Interviewer: The target is the bacterial HTH-type transcriptional repressor CsiR.

Target sequence: MTLYETLRTDLLKGEFEPGSRLRMESLKERYGSGVNLLRESLTRLSSEGLVIAEGQKGFHVASFSIQKMEELTRLRILLETDGARASFANGDMEWESNLVAAHHKLEHVESKMRENIDEYFMMWHRCDYEFHAALIGACQSELHMHYHRQVYDQFRQFVVMELRTEGFRGKYVVDEHQSVLEAALKRDLDACVKALETHLGGFLTRMKETSTQNRQ

Starting minibinder sequence: SMDEVRIVYVLVLALAKVLNDHVALNDPSEENKAFIRRFGNKTLKASDVALKVIKEAEGGDVTPEELETLKAWSVKTKEIKAAAEAEVAKANQ

Predicted starting complex, target first:
Amino acid sequence: MTLYETLRTDLLKGEFEPGSRLRMESLKERYGSGVNLLRESLTRLSSEGLVIAEGQKGFHVASFSIQKMEELTRLRILLETDGARASFANGDMEWESNLVAAHHKLEHVESKMRENIDEYFMMWHRCDYEFHAALIGACQSELHMHYHRQVYDQFRQFVVMELRTEGFRGKYVVDEHQSVLEAALKRDLDACVKALETHLGGFLTRMKETSTQNRQ
Amino acid sequence: SMDEVRIVYVLVLALAKVLNDHVALNDPSEENKAFIRRFGNKTLKASDVALKVIKEAEGGDVTPEELETLKAWSVKTKEIKAAAEAEVAKANQ
Repeated sequence: MTLYETLRTDLLKGEFEPGSRLRMESLKERYGSGVNLLRESLTRLSSEGLVIAEGQKGFHVASFSIQKMEELTRLRILLETDGARASFANGDMEWESNLVAAHHKLEHVESKMRENIDEYFMMWHRCDYEFHAALIGACQSELHMHYHRQVYDQFRQFVVMELRTEGFRGKYVVDEHQSVLEAALKRDLDACVKALETHLGGFLTRMKETSTQNRQ
Repeated sequence: SMDEVRIVYVLVLALAKVLNDHVALNDPSEENKAFIRRFGNKTLKASDVALKVIKEAEGGDVTPEELETLKAWSVKTKEIKAAAEAEVAKANQ
């Protein structure tokens, strides 16, 4: 794995607190890397929204805010529902088999998550992305897929926070993904929209409830 | 009906995709071998069901185009089944 890939993985796993400063000396020691490669990696991660570059203040892990969550949730729902609409119109048997395959992989990994979150988290992250990407995969727009990936990656940071505070929700997550799959195979866009709003909007609702209760 | 056969056939294709992705990793870990065994065995089971329902549909009231489609699905399903048998056997070693 490259330094960029290693650092990105650690960010997505929640190894660094949101909003915390990424000190160059600490990163050099942690990764055994030179300043130039670290700066290059951090700059790339900043363009992807996972890190914030603040001039002389250096680099920080992207800050967590309710407003940012609201924006990401709305945008992810928009991208996935519009991508699904286009996929339902364009998708053939190949699209359907790709979606079913992604779902079966995700379901298997989710059955393992309850037993060992740390061991299976990165596999789950990959399988979850593949499922949501497969859903919109017949939208026939590289730009759509590109921005979905960026929004997805930023949204993942909030999922990690939930896993750290609430754990893996288990069957509820499995049922939410099943509902999306069933709607997609039936080409039922209304059901798919409702399933996606429940699945993705639920994170925002739960995080708002936790934030209000834990004002310390 | 052709719709019912299509659903089973799509499942065969999907499970074969999962199996083939993990075979292509060339990863000898027990974790990857467990994936190959799980999805290989699911592929075998789905293939057997698919071949049965395809044969039943071929014997029913189908158009010449539908019959040609069913024959193509049968050939592909047999190929997938044979490949899955080989991969499960290797993963059990």

Designer: All structures and binding effects here are computed, and would need experiments to confirm them.

Interviewer: The first mutant is V18Y, in the binder's first helix. What happens?

Designer: Val18 rests against the target's Ala101 and Lys105. Tyrosine is predicted to weaken binding greatly, and no reliable bound arrangement emerges. Its ring is probably too bulky for this spot.

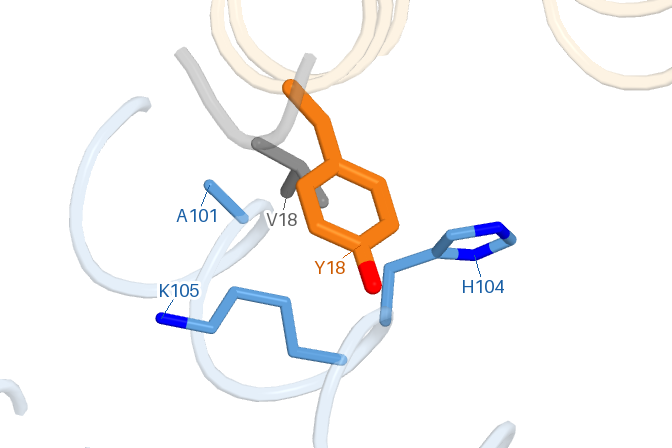
V18Y, with the old side chain gray, the new one orange, and target residues Ala101, His104 and Lys105 blue. These views use one predicted model apiece and draw its polar contacts as dashes; the text counts only contacts that most of the models share.

Interviewer: What about reversing the neighboring charge with K17E?

Designer: Lys17 forms a salt bridge with target Glu94, hydrogen-bonds to Asn98, and lies across Ser97 and Ala101. The mutant comes out far behind in the prediction and cannot be placed with confidence. Glutamate would likely turn attraction to Glu94 into repulsion.

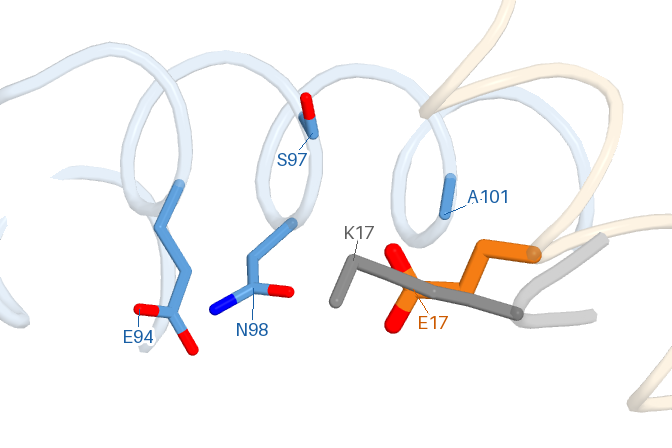
K17E beside target Glu94, Ser97, Asn98 and Ala101.

Interviewer: And K17L together with V18E?

Designer: These replace the lysine that pairs with target Glu94 and the valine against Ala101 and Lys105. The combination is computed to be highly unfavorable, with no dependable complex. Losing the salt bridge and partly burying a new charge could each contribute.

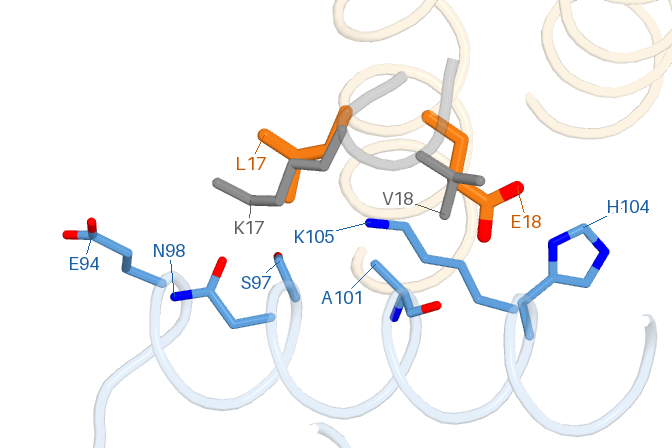
K17L and V18E near target Glu94, Asn98, Ala101 and Lys105.

Interviewer: How does V10N fare alongside E31F, in the second helix?

Designer: Val10 nestles against target Met93, Glu96 and Ser97, while Glu31 only grazes Tyr120 and Met123. This is a much poorer predicted binder, and its placement is uncertain. A polar amide may suit the valine's site badly, but the replacements cannot be judged separately.

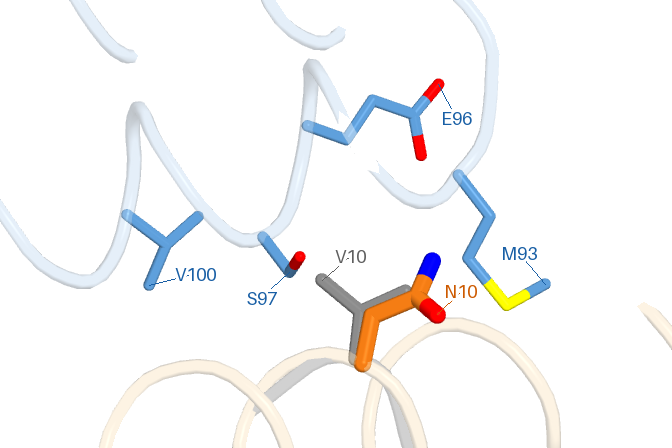
V10N, laid onto the parent's pose, with target Met93, Glu96, Ser97 and Val100.

Interviewer: What does L15Y do?

Designer: Leu15 leans on target His104. Tyrosine is predicted to impair binding. It still meets His104, but binder Leu11 loses that histidine, and binder Lys17 loses its Glu94 salt bridge and Ser97 contact. The larger ring may nudge the first helix out of position.

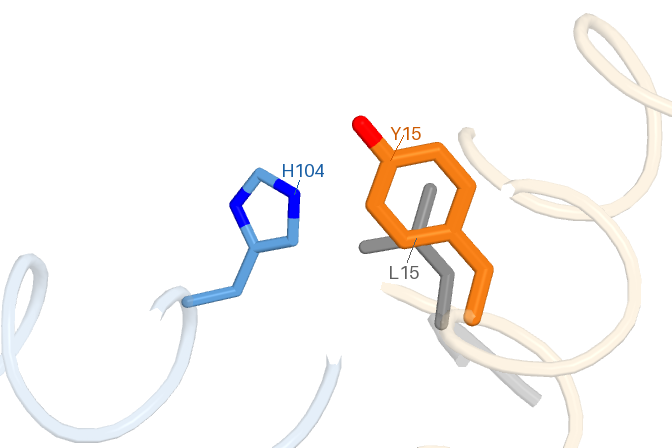
L15Y next to target His104.

Interviewer: What about K17I?

Designer: Here again the lysine links to target Glu94 and Asn98 while covering Ser97 and Ala101. The mutant comes out behind in the prediction. Isoleucine keeps the Ser97 and Ala101 contacts but loses the polar links, and binder Leu15 parts from target His104. Nonpolar bulk seems to do only part of the lysine's job.

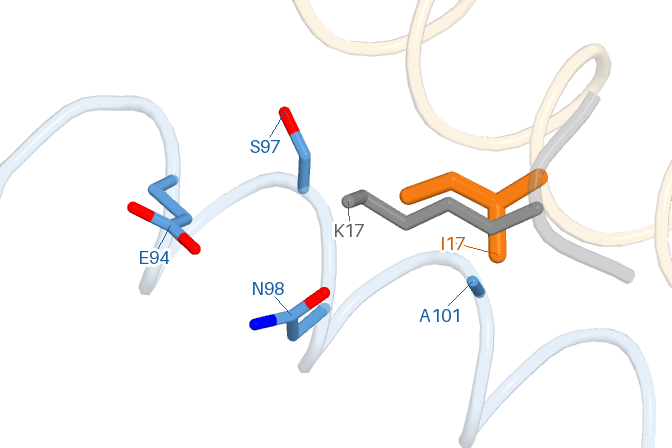
K17I with target Glu94, Ser97, Asn98 and Ala101.

Interviewer: Suppose V10E and L13K come together.

Designer: Both original residues touch target Met93, and Val10 also meets Glu96 and Ser97. The pair is predicted to weaken binding sharply, leaving no trustworthy docking. Charges may be poor neighbors for methionine, and the new glutamate could repel Glu96, though neither effect is isolated.

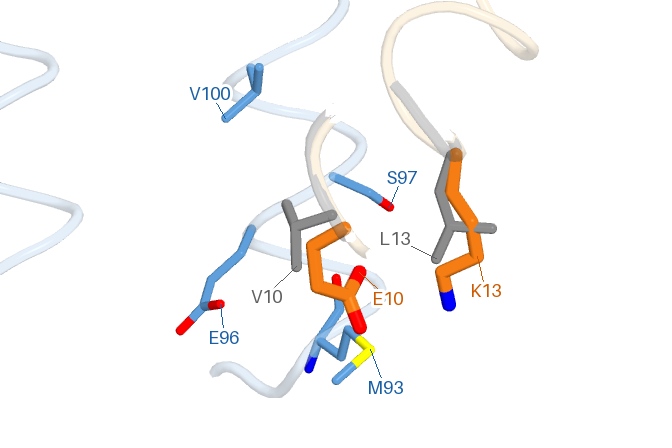
V10E and L13K, superimposed on the parent's pose, near target Met93, Glu96 and Ser97.

Interviewer: And K17H with V18M?

Designer: Lys17 and Val18 together span the target helix from Glu94 to Lys105. Replacing them is computed to be very unfavorable, and the bound geometry is unresolved. Histidine is shorter than lysine and mostly neutral, while methionine needs more room than valine. Either could matter.

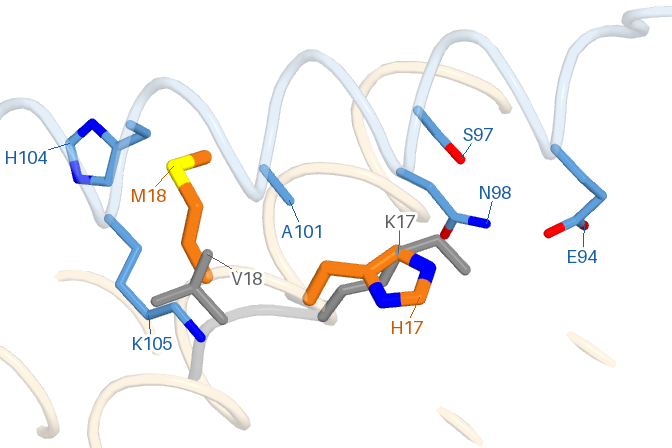
K17H and V18M alongside target Glu94, Asn98, Ala101 and Lys105.

Interviewer: What happens with R6M, near the start of the first helix?

Designer: Arg6 lies against target Met93 and forms a salt bridge with Glu96. The mutant is a far poorer predicted binder, with no convincing placement. Methionine offers a long side chain but no charge, suggesting that the pairing with Glu96 matters.

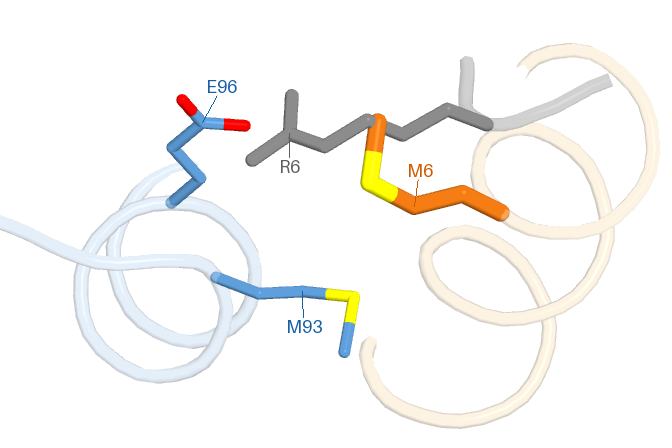
R6M beside target Met93 and Glu96.

Interviewer: How about V10Y?

Designer: The valine sits among target Met93, Glu96 and Ser97. Tyrosine is predicted to impair binding severely, and its contacts cannot be assigned reliably. Together with the asparagine and glutamate mutants, this suggests a site suited to a compact nonpolar residue.

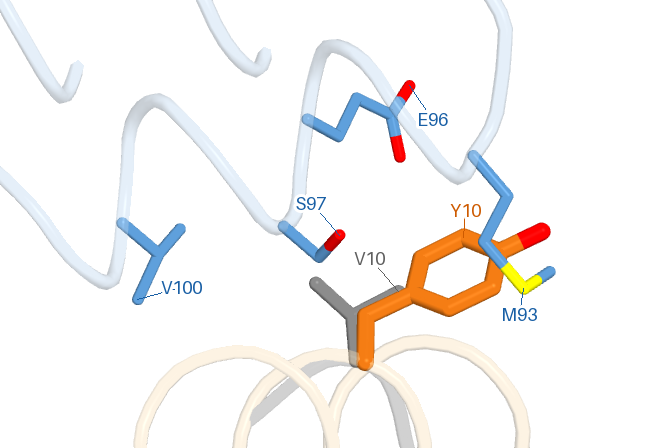
V10Y, overlaid on the parent's pose, with target Met93, Glu96, Ser97 and Val100.

Interviewer: F39Y adds a hydroxyl in the second helix. What follows?

Designer: Phe39 contacts target His108. Predicted binding is essentially unchanged, so the parent keeps phenylalanine. Tyrosine exchanges that contact for a hydrogen bond to the backbone of target His104, apparently an even trade.

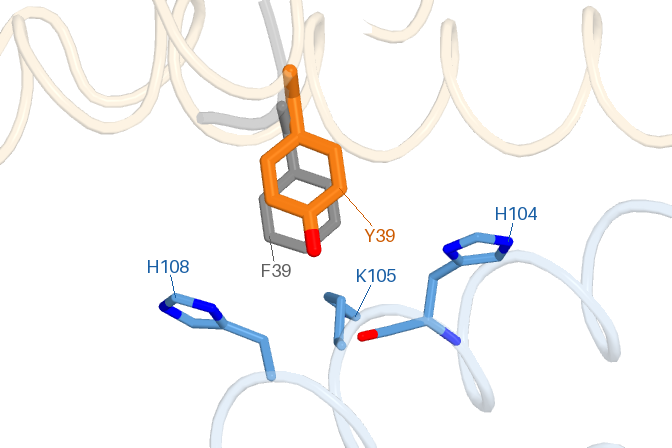
F39Y near target His104, Lys105 and His108.

Interviewer: And K17N?

Designer: This removes the lysine that stretches over target Ser97 and Ala101 and bonds with Glu94 and Asn98. It comes out far behind in the prediction, without a well-defined complex. Asparagine is polar, but has no charge and probably too little reach or nonpolar surface to substitute.

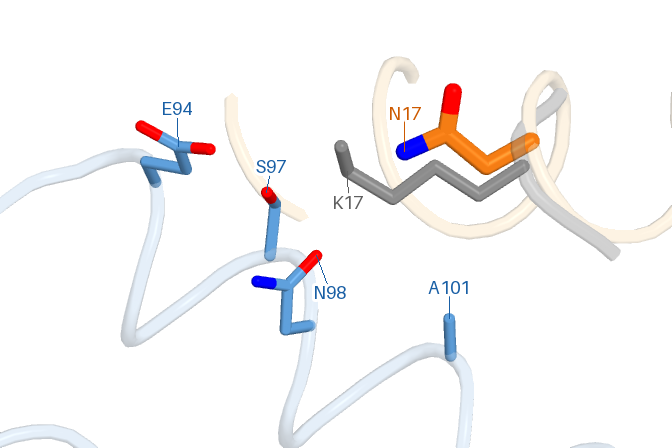
K17N among target Glu94, Ser97, Asn98 and Ala101.

Interviewer: What about L11T with A14Q?

Designer: Leu11 touches target His104, and Ala14 fits against Ser97, Val100 and Ala101. Together the replacements are computed to be strongly unfavorable, and no clear binding mode appears. Glutamine may crowd the closely approaching helices, although threonine's share is unknown.

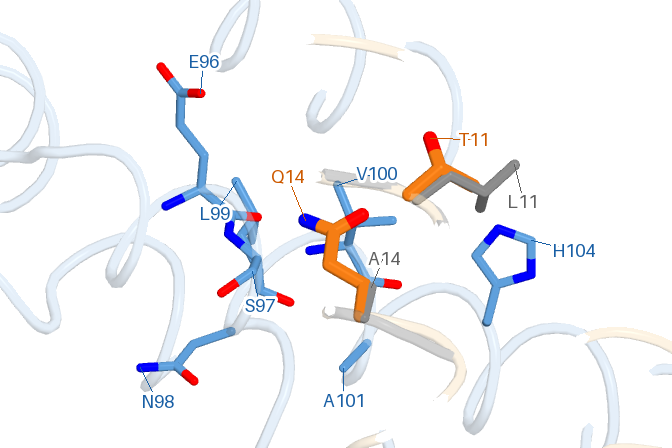
A14Q and L11T, laid onto the parent's pose, with target Ser97, Val100, Ala101 and His104.

Interviewer: What does F35E do in the second helix?

Designer: Phe35 rests on target His108. Glutamate is predicted to strengthen binding, and this mutant becomes the parent. Glu35 stays against His108, hydrogen-bonds to it, and forms a salt bridge with target Lys112. An acid seems to complement this polar, basic patch better than a nonpolar ring.

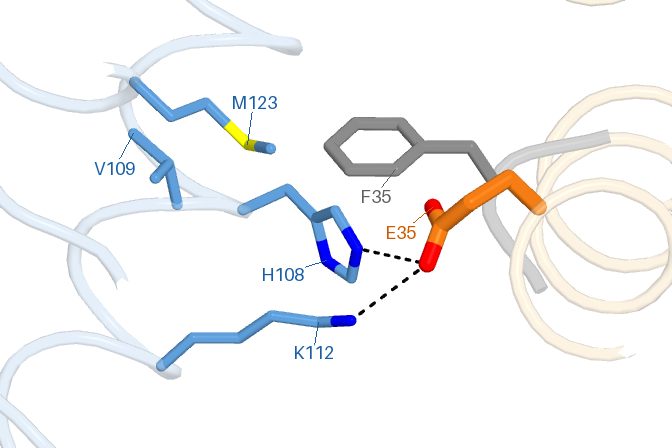
F35E with target His108, Val109, Lys112 and Met123.

Interviewer: On that parent, how does D21V fare?

Designer: Asp21, in the first helix, forms a salt bridge with target Lys105. Valine is predicted to weaken binding greatly, with no reliable complex to inspect. Loss of the charge pair is the likely cause, and aspartate stays.

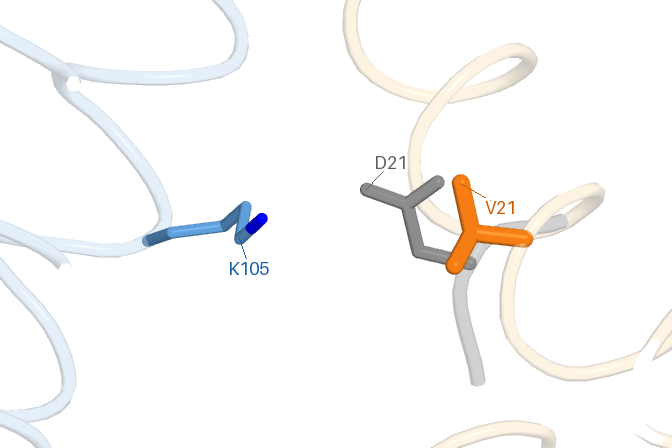
D21V beside target Lys105.

Interviewer: And Y9H?

Designer: Tyr9 lies against target Met93. The mutant comes out about level in the prediction and is not carried forward. Histidine maintains the contact, so either ring seems adequate.

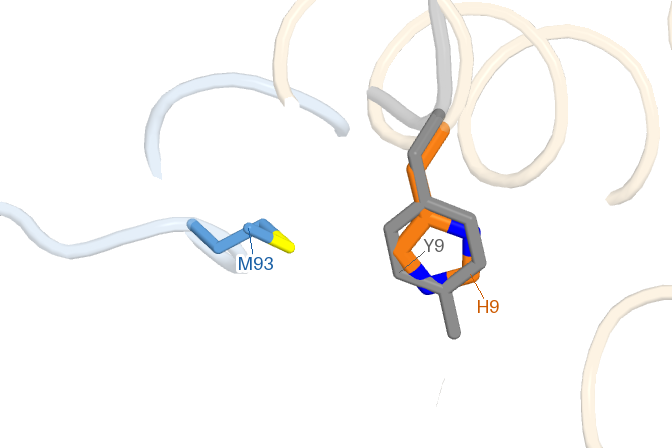
Y9H next to target Met93.

Interviewer: What happens with L11K?

Designer: Leu11 sits against target His104. Lysine is predicted to improve binding greatly, and joins Glu35 in the new parent. Yet Lys11 only brushes His104, so the contacts do not explain the gain.

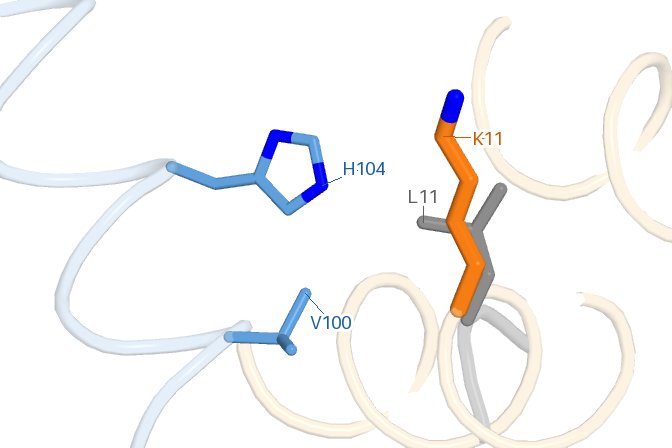
L11K near target Val100 and His104.

Interviewer: How about A14G with K76E?

Designer: Ala14 meets target Ser97, Val100 and Ala101, while Lys76, in the binder's third helix, has no persistent target contact. The mutant is a better predicted binder, and both replacements are kept. Gly14 only skims the same residues, and Glu76 has no lasting partner either. Binder Lys17 now also lies against target Asn98, while binder Leu13 leaves Met93. Removing a methyl may let the helices settle differently, but the surface charge reversal could contribute too.

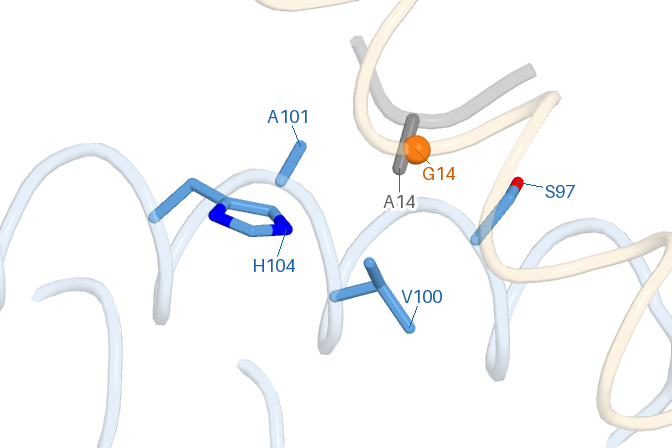
A14G facing target Ser97, Val100, Ala101 and His104.

Interviewer: Which design is best overall?

Designer: The one carrying L11K, A14G, F35E and K76E, a far better predicted binder than the start, with a confidently modelled interface.

Its sequence: SMDEVRIVYVKVLGLAKVLNDHVALNDPSEENKAEIRRFGNKTLKASDVALKVIKEAEGGDVTPEELETLKAWSVETKEIKAAAEAEVAKANQ

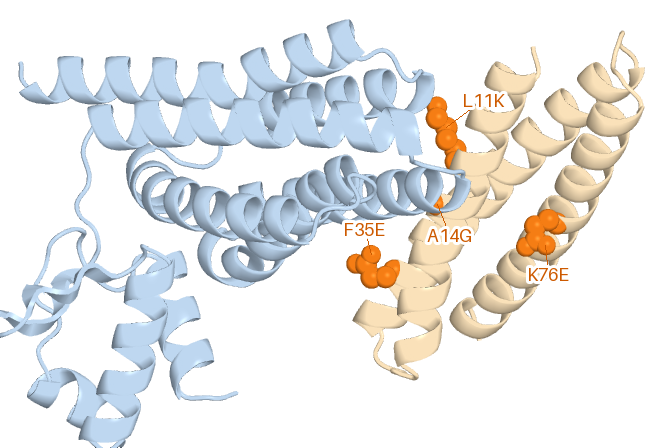
The whole final complex, with the target pale blue, the binder pale orange, and side chains that differ from the start as orange spheres.

Interviewer: So what does this target want from a binder?

Designer: The predictions favor complementary charges along the target helix: binder Arg6 opposite Glu96, Lys17 opposite Glu94 and within reach of Asn98, and Asp21 opposite Lys105. They also favor glutamate at binder position 35, hydrogen-bonding to target His108, although its Lys112 salt bridge is not evident in the final model.

Between those anchors, they favor compact binder residues: valine at 10 and 18, leucine over tyrosine at 15, and something very small at 14, though that position changes only in paired replacements. Lysine is preferred to leucine at 11 for unclear reasons.

Rings flank this core. Binder Tyr9 and Trp73 meet target Met93, and binder Phe39 joins Arg38 at target His108, with similar rings tolerated at 9 and 39. Binder Ile7 also rests on target Leu185 and Lys186, though no mutant tests it.

The predictions argue against removing the first helix's salt bridges or putting bulky rings at 10, 15 or 18. Less certainly, they disfavor polar side chains at 10, 14 and 18, where the helices fit closely.